Side-chain edits to a nanobody against a Pasteurella testudinis DUF596 protein

The target was a DUF596 domain-containing protein from Pasteurella testudinis, and the sequence used may represent one domain of it. The site examined combined helical surface, rich in aromatic and aliphatic side chains, with loops carrying several charged residues. The binder was a 124-residue nanobody (VHH). All structures and outcomes here were computed, and no affinity was measured.

Target sequence: MKKIKMDILAKSKGRTFIFLFNYFQQSYGCIEDNPRIKDLFLDFIVELMDKGELRLAYKGEYLIGSHREQVDTLKKAWPTHYNEDDPLFDIDNLWWYAYAPAGPVWIYENGDLIWECPA

Starting nanobody: QVQLVESGGGLVQAGGSLRLSCAASRRTSRFNFVAWFRQAPGKEREFVAKIRSKDGRTTYGDSVKGRFTISRDNAEYLVYLQMDSLKPEDTAVYYCAAEVSLDDDDPYDFELYWGQGTQVTVSS

In silico complex, binder last:
């Protein structure tokens, strides 16, 4: 994994995806300026799952399927446009807390888990 | 560690009014924004209102526009939701959520908190 991605992970591990996405944007460009950021970010989540850093869950239950199939849940729910004033479209912030259909369960080397998926 | 406490819920007749309050457990907290959501049994969470602290910009869900007003009293560290012309479909548990800055010099040093909710029941 590239050093930039390891730094983003280190700053974000243990928290909701809002922080992972915001640090990702800091390095790879904002959603407003780079329409490819969505697919790049979703690929990063798959990479983290493949390396055993996190699993996806919703309301206390793990998602099922391949890592790509699970991340496609986020892709399908991704807002059609950005609007900071409407949580249904505020992908930089409230959308992750209020409407995202999945979030992380962070996995630590000692086997500890931190559940930050939507409740 | 910040806790949000909603208050002001209760039973009211259709056409009536209620005022909800959202208060932080620590008066030194700095909100970036406060939002209200609601959820009725068996329904999805619904956005109600949001106020940004920087400029006071407000946003409302379509179902409450013109009937509800969100406001902030910085001197008392309180956010209010004034609910007028209440209808039975407004019956729900109402939750406040707030993003609280932990360090003014770091835009990524914040946390989101949810309140435990307050029941609003609107009878016919």
């Amino acid at each position: 994994m590239k050093k930039i991605k390891m730094d983003i992970l280190a700053k974000s591990k243990g928290r909701t995806f809002i922080f992972l996405f915001n640090y990702f944007q800091q390095s790879y460009g904002c959603i407003e300026d780079n329409p490819r950021i969505k697919d790049l970010f979703l690929d990063f989540i798959v990479e983290l799952m493949d390396k055993g850093e996190l699993r996806l869950a919703y309301k206390g239950e793990y998602l099922i399927g391949s890592h790509r199939e699970q991340v496609d849940t986020l892709k399908k729910a991704w807002p059609t446009h950005y609007n900071e004033d409407d949580p249904l479209f505020d992908i930089d912030n409230l959308w992750w807390y209020a409407y995202a259909p999945a979030g992380p369960v962070w996995i630590y080397e000692n086997g500890d888990l931190i559940w930050e998926c939507p409740a | 560690q910040v806790q949000l406490v909603e208050s002001g819920g209760g039973l009211v007749q259709a056409g009536g009014s209620l005022r909800l309050s959202c208060a932080a457990s620590r008066r030194t907290s700095r909100f970036n924004f406060v939002a209200w959501f609601r959820q009725a049994p068996g329904k999805e969470r619904e956005f109600v209102a949001k106020i940004r602290s920087k400029d006071g910009r407000t946003t409302y869900g379509d179902s409450v526009k013109g009937r509800f007003t969100i406001s902030r009293d910085n001197a008392e560290y309180l956010v209010y939701l004034q609910m007028d012309s209440l209808k039975p479909e407004d019956t729900a548990v109402y939750y406040c959520a707030a993003e609280v800055s932990l360090d003014d010099d770091d835009p990524y040093d914040f946390e989101l908190y949810w309140g435990q909710g307050t029941q609003v029941t609107v009878s016919s």

Numbering runs sequentially along each chain and follows no antibody scheme. On the target, the site included helical residues F19, Y23, L94, Y97, A98 and Y99, and loop residues R15, E84, D85, P87, D90 and N93. In the starting model, the nanobody's CDR2 faced the acidic loop around target E84, while CDR1 and the framework covered the area around target L94. CDR3 reached target R15, F19, Y23 and Y97. Every edit was made in the nanobody, and each trial was built on and compared with the current lead, initially the starting design.

Trial 1. The CDR3 edits E99L+F110T+L112K were predicted to weaken binding greatly. In the current lead, E99 hydrogen-bonded to target N93, F110 lay against target I18 and F19, and L112 rested on target Y97. The variant could not be placed on the target with confidence, so its contacts were unknown. Losing a polar partner and hydrophobic surface together was a plausible cause, but the edits could not be assessed separately, and none was kept.

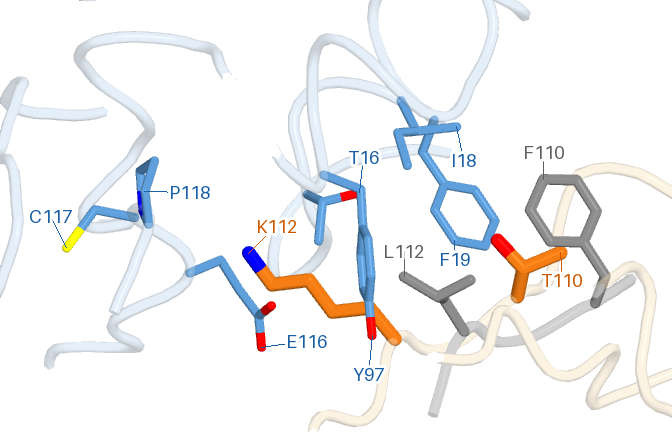
L112K and F110T near target I18, F19 and Y97, with old side chains in gray, new ones in orange and target residues in blue. The close-ups each come from a single predicted structure, whose polar contacts are dashed; the text counts only contacts that most of the models share.

Trial 2. With L112A alone, predicted affinity was lower. Alanine still touched target Y97, as leucine had, but a methyl group can cover much less of an aromatic ring. This suggested that the extent of nonpolar contact mattered at this CDR3 position. Leucine was retained.

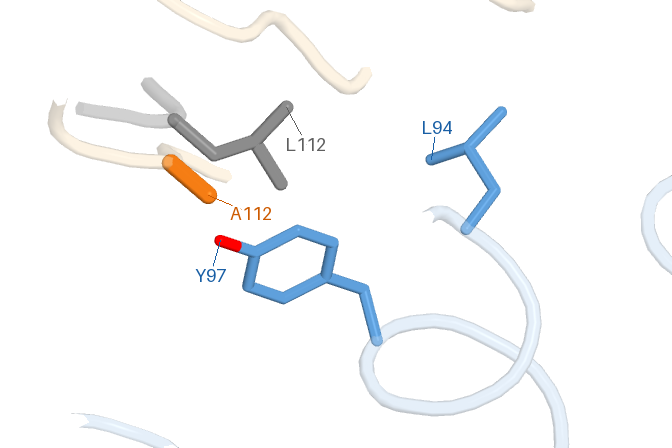
L112A beside target L94 and Y97.

Trial 3. The CDR3 pair Y108D+L112I was predicted to bind more tightly. Y108 had lain against target N22, Y23 and Q26, whereas D108 hydrogen-bonded to target Y23 and, through its backbone, to target R15. Isoleucine kept the contact with target Y97, and nanobody F110 lost touch with target I18. A short hydrogen-bond acceptor may have suited this partly polar patch better than a ring, although the gain could not be assigned to either edit. The variant became the current lead.

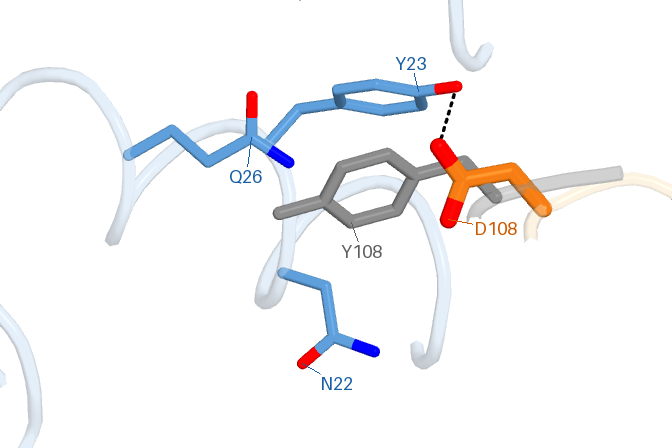
Y108D with target N22, Y23 and Q26.

Trial 4. For K50H in CDR2, predicted affinity decreased sharply. In the current lead, K50 made only marginal contact with target E84, D90 and L94. Histidine hydrogen-bonded to target D92, which nanobody F33 and R52 now also reached, and F33 gained contact with target Y97. However, nanobody F37 left target P87, and the hydrogen bonds from E99 to target N93 and from D108 to target Y23 disappeared. Such scattered changes suggested that the nanobody had shifted, trading established contacts for less useful ones. Lysine stayed.

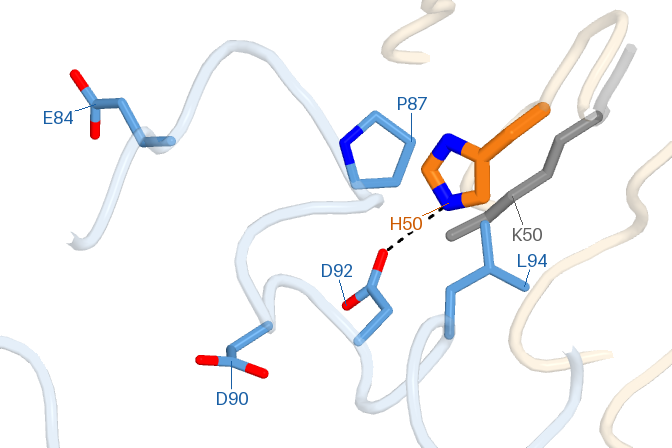
K50H among target E84, P87, D90, D92 and L94.

Trial 5. F110Y in CDR3 left predicted binding essentially unchanged. Like phenylalanine, tyrosine sat against target F19 and made a backbone hydrogen bond to target R15. Elsewhere, framework R45 lost its packing against target A98. The added hydroxyl found no partner and appeared merely to be tolerated, so the current lead kept F110.

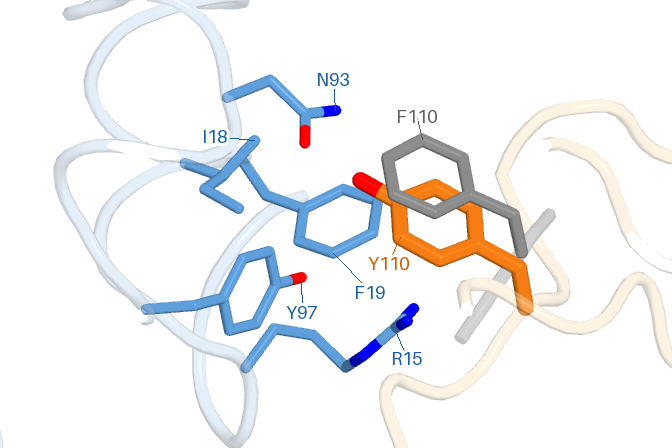
F110Y with target R15, I18, F19, N93 and Y97.

Trial 6. Predicted binding was much weaker with A35Y+K50I. A35 in CDR1 had only grazed target L94, and K50 in CDR2 had been loosely associated with target E84, D90 and L94. The variant yielded no reliable model of the complex. Tyrosine may have been too large for the space, and isoleucine removed a positive charge near an acidic loop, but neither explanation could be checked. Both edits were discarded.

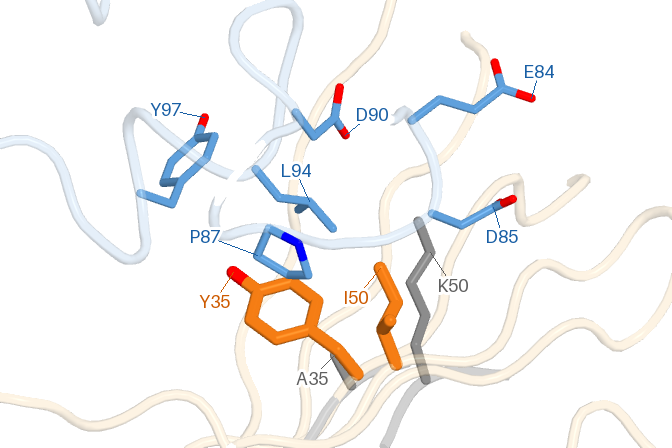
K50I and A35Y near target E84, D90, L94 and Y97.

Trial 7. I112V was predicted to bind more weakly. Valine preserved the CDR3 contact with target Y97 but is one carbon smaller than isoleucine. As with alanine in trial 2, shortening the side chain probably reduced the nonpolar surface buried against the ring. I112 remained in the current lead.

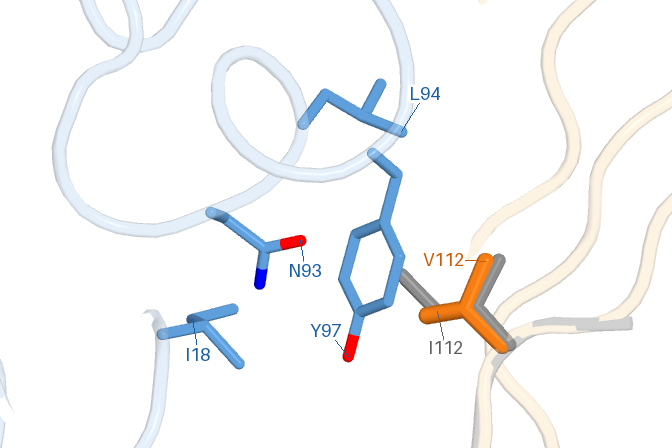
I112V with target I18, N93, L94 and Y97.

Trial 8. With E111D in CDR3, predicted affinity increased. E111 had formed a salt bridge with target R15 in the starting model, but in the current lead it only brushed target R15 and Y97. The shorter aspartate lay close to target E116, a like-charge pairing that would ordinarily be unfavorable. The contacts therefore did not explain the gain. The edit was carried forward.

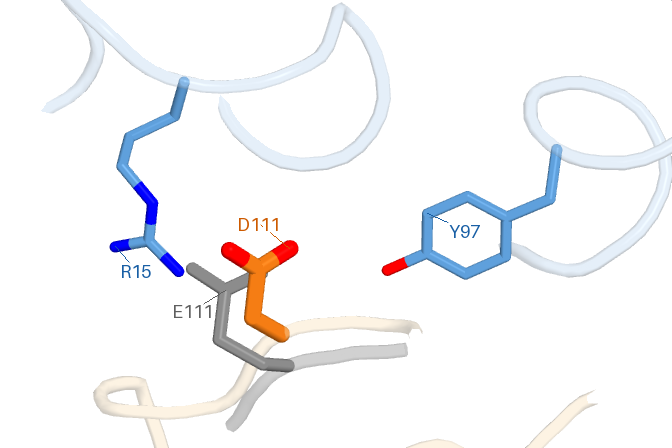
E111D near target R15 and Y97.

Trial 9. F33N+R52H+D108L was predicted to weaken binding substantially. In the current lead, F33 in CDR1 covered target N93 and L94, R52 in CDR2 lightly touched target E84, and D108 in CDR3 hydrogen-bonded to target Y23. The variant's placement was too uncertain to describe new contacts. Because it gave up an aromatic ring, a positive charge and a hydrogen-bond acceptor at once, no single cause could be identified. It was set aside.

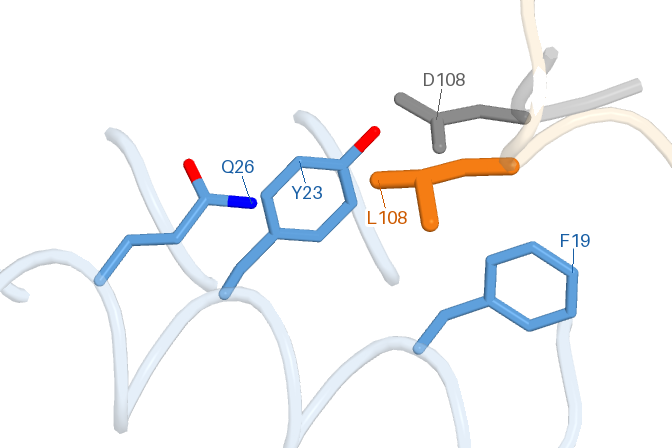
D108L near target F19, Y23 and Q26, with the variant laid onto the earlier design's pose.

Trial 10. Predicted affinity was far lower for E99Y+D108L. These CDR3 edits replaced the carboxylates that had hydrogen-bonded to target N93 and Y23, respectively, and no dependable binding geometry emerged. Leucine cannot accept a side-chain hydrogen bond, and tyrosine is bulkier than glutamate and uncharged. The result was consistent with a need for one or both acids, and the current lead retained them.

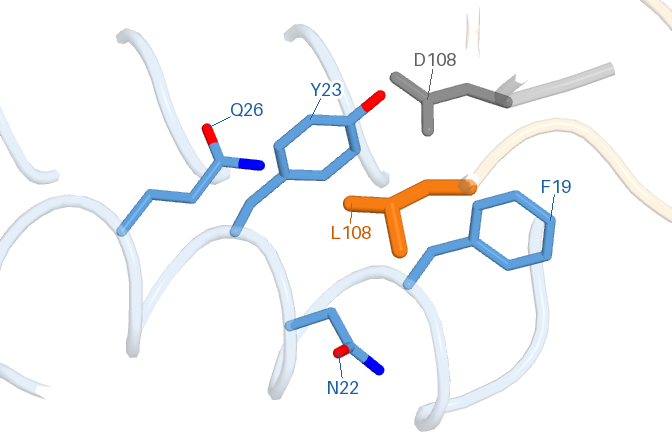
D108L with target F19, N22, Y23 and Q26.

Trial 11. The combination F33P+T59K+I112W was predicted to bind much more weakly. Previously, F33 in CDR1 had contacted target N93 and L94, T59 in CDR2 had rested against target D85, and I112 in CDR3 had met target Y97. The modelled complex was unreliable. Proline removed a ring and could have distorted CDR1, while tryptophan may have been oversized, but their effects were not separable from each other or from that of the lysine. None was adopted.

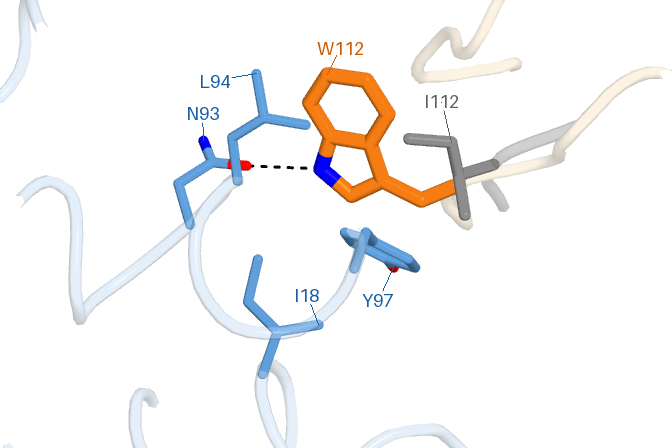
I112W near target I18, N93, L94 and Y97.

Trial 12. D108F on its own caused a large decrease in predicted affinity. Phenylalanine lay against target N22, Y23 and Q26, as the original tyrosine had, and the aspartate's hydrogen bond to target Y23 was lost. This single edit supported the inference that the patch preferred a small, charged acceptor to aromatic bulk. It also agreed with the direction of trials 3, 9 and 10. D108 was kept.

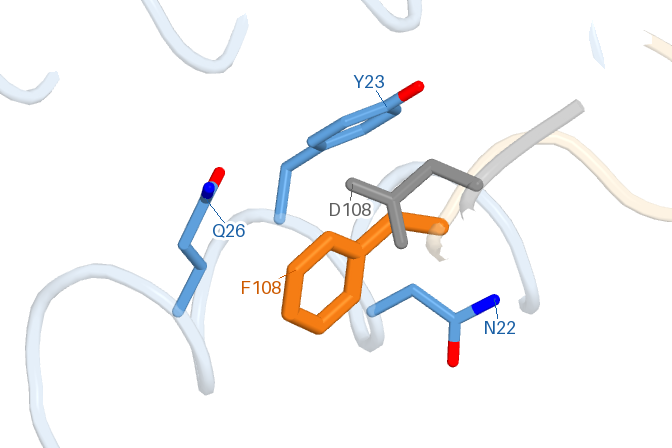
D108F beside target N22, Y23 and Q26, with the old binder laid onto the new pose.

Trial 13. With R30K+N32K+I112F, predicted binding was stronger. CDR1 positions 30 and 32 had no consistent contact with the target before or after the edits. In CDR3, F112 reached target L94 as well as Y97, where isoleucine had met only Y97. Nanobody E99 also settled against target Y97, while framework W114 lost contact with it. Broader coverage by the phenyl ring was the most direct explanation, but I112F was not tested alone and the lysines may have contributed indirectly. All three edits entered the current lead.

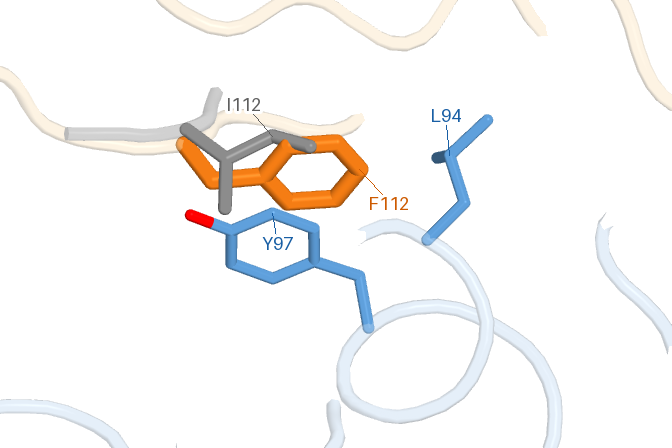
I112F with target L94 and Y97.

Trial 14. The CDR2 pair K50W+T59K was predicted to weaken binding. Position 50 moved its contact from target L94 to P87. The lysine at 59 met target D86 and P87, forming a salt bridge with D86, where threonine had touched D85. Nanobody R45, F47 and R52 gained contacts with target A119, L88 and E84, respectively. However, F37 lost target P87, and R45 and F47 lost their backbone hydrogen bonds to target Y99. The new contacts apparently did not compensate for the disturbed framework, and the pair was dropped.

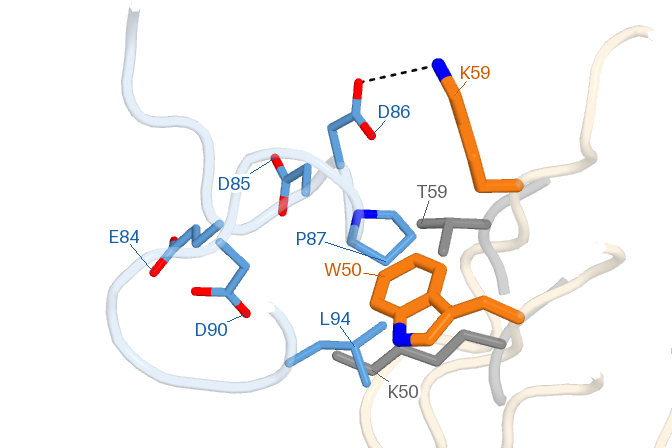
K50W and T59K near target E84, D85, D86, P87, D90 and L94.

Trial 15. For E99W+F112M in CDR3, predicted affinity was much lower. E99 had hydrogen-bonded to target N93 and Y97, whereas tryptophan made only packing contacts, with target I18 and N93. Methionine kept contact with target L94 and Y97 and added a backbone hydrogen bond to Y97, and nanobody K50 gained a hydrogen bond to the backbone of target E84. Loss of the glutamate's polar contacts was a likely factor, as in trials 1 and 10, though exchanging a rigid ring for a flexible chain may also have mattered. Neither edit was kept.

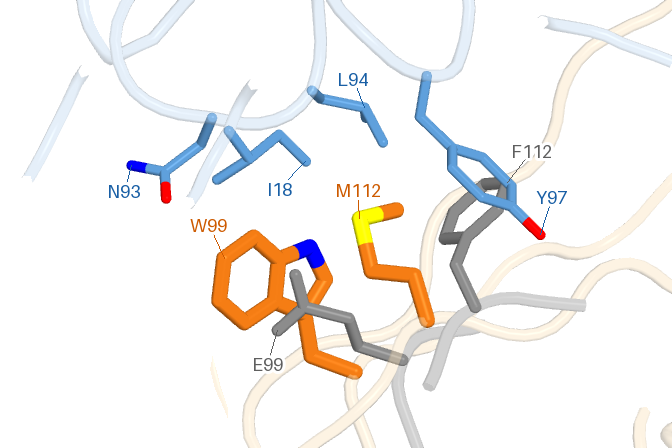
E99W and F112M with target I18, N93, L94 and Y97.

The best design overall came from trial 13 and differed from the start by R30K+N32K+Y108D+E111D+L112F. It was predicted to bind far more tightly than the starting nanobody, and its interface was modelled with confidence.

Final nanobody: QVQLVESGGGLVQAGGSLRLSCAASRRTSKFKFVAWFRQAPGKEREFVAKIRSKDGRTTYGDSVKGRFTISRDNAEYLVYLQMDSLKPEDTAVYYCAAEVSLDDDDPDDFDFYWGQGTQVTVSS

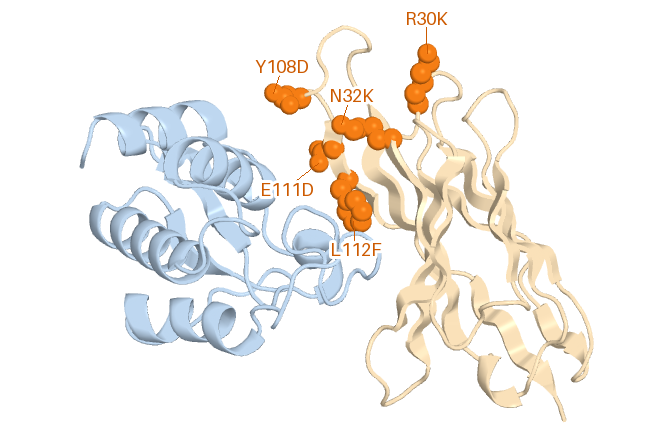
The whole final complex, with the target in pale blue, the nanobody in pale orange and side chains that differ from the start as orange spheres.

For this target, the predictions favored nonpolar coverage of the helical surface, flanked by specific hydrogen bonds. Nanobody position 112 favored a sizeable hydrophobic side chain against target Y97, with the final phenylalanine also reaching target L94. Position 110 accepted phenylalanine or tyrosine against target F19. Position 108 favored aspartate, bonded to target Y23, and position 111 favored aspartate over glutamate for reasons that remained unclear. Glutamate at 99, bonded to target N93 and Y97, appeared worth keeping, although it was only ever replaced alongside other edits.

The rest of the modelled interface rested on nanobody F33 and F37 around target L94, backbone hydrogen bonds from R45 and F47 to target Y99, and salt bridges from R57 to target E84 and D85. Of these, only F33 was edited, and never alone. The predictions argued against shrinking position 112, placing phenylalanine at 108, or replacing K50, as every variant lacking that lysine had lower predicted affinity. New contacts were not favored when they came at the expense of framework packing or existing hydrogen bonds.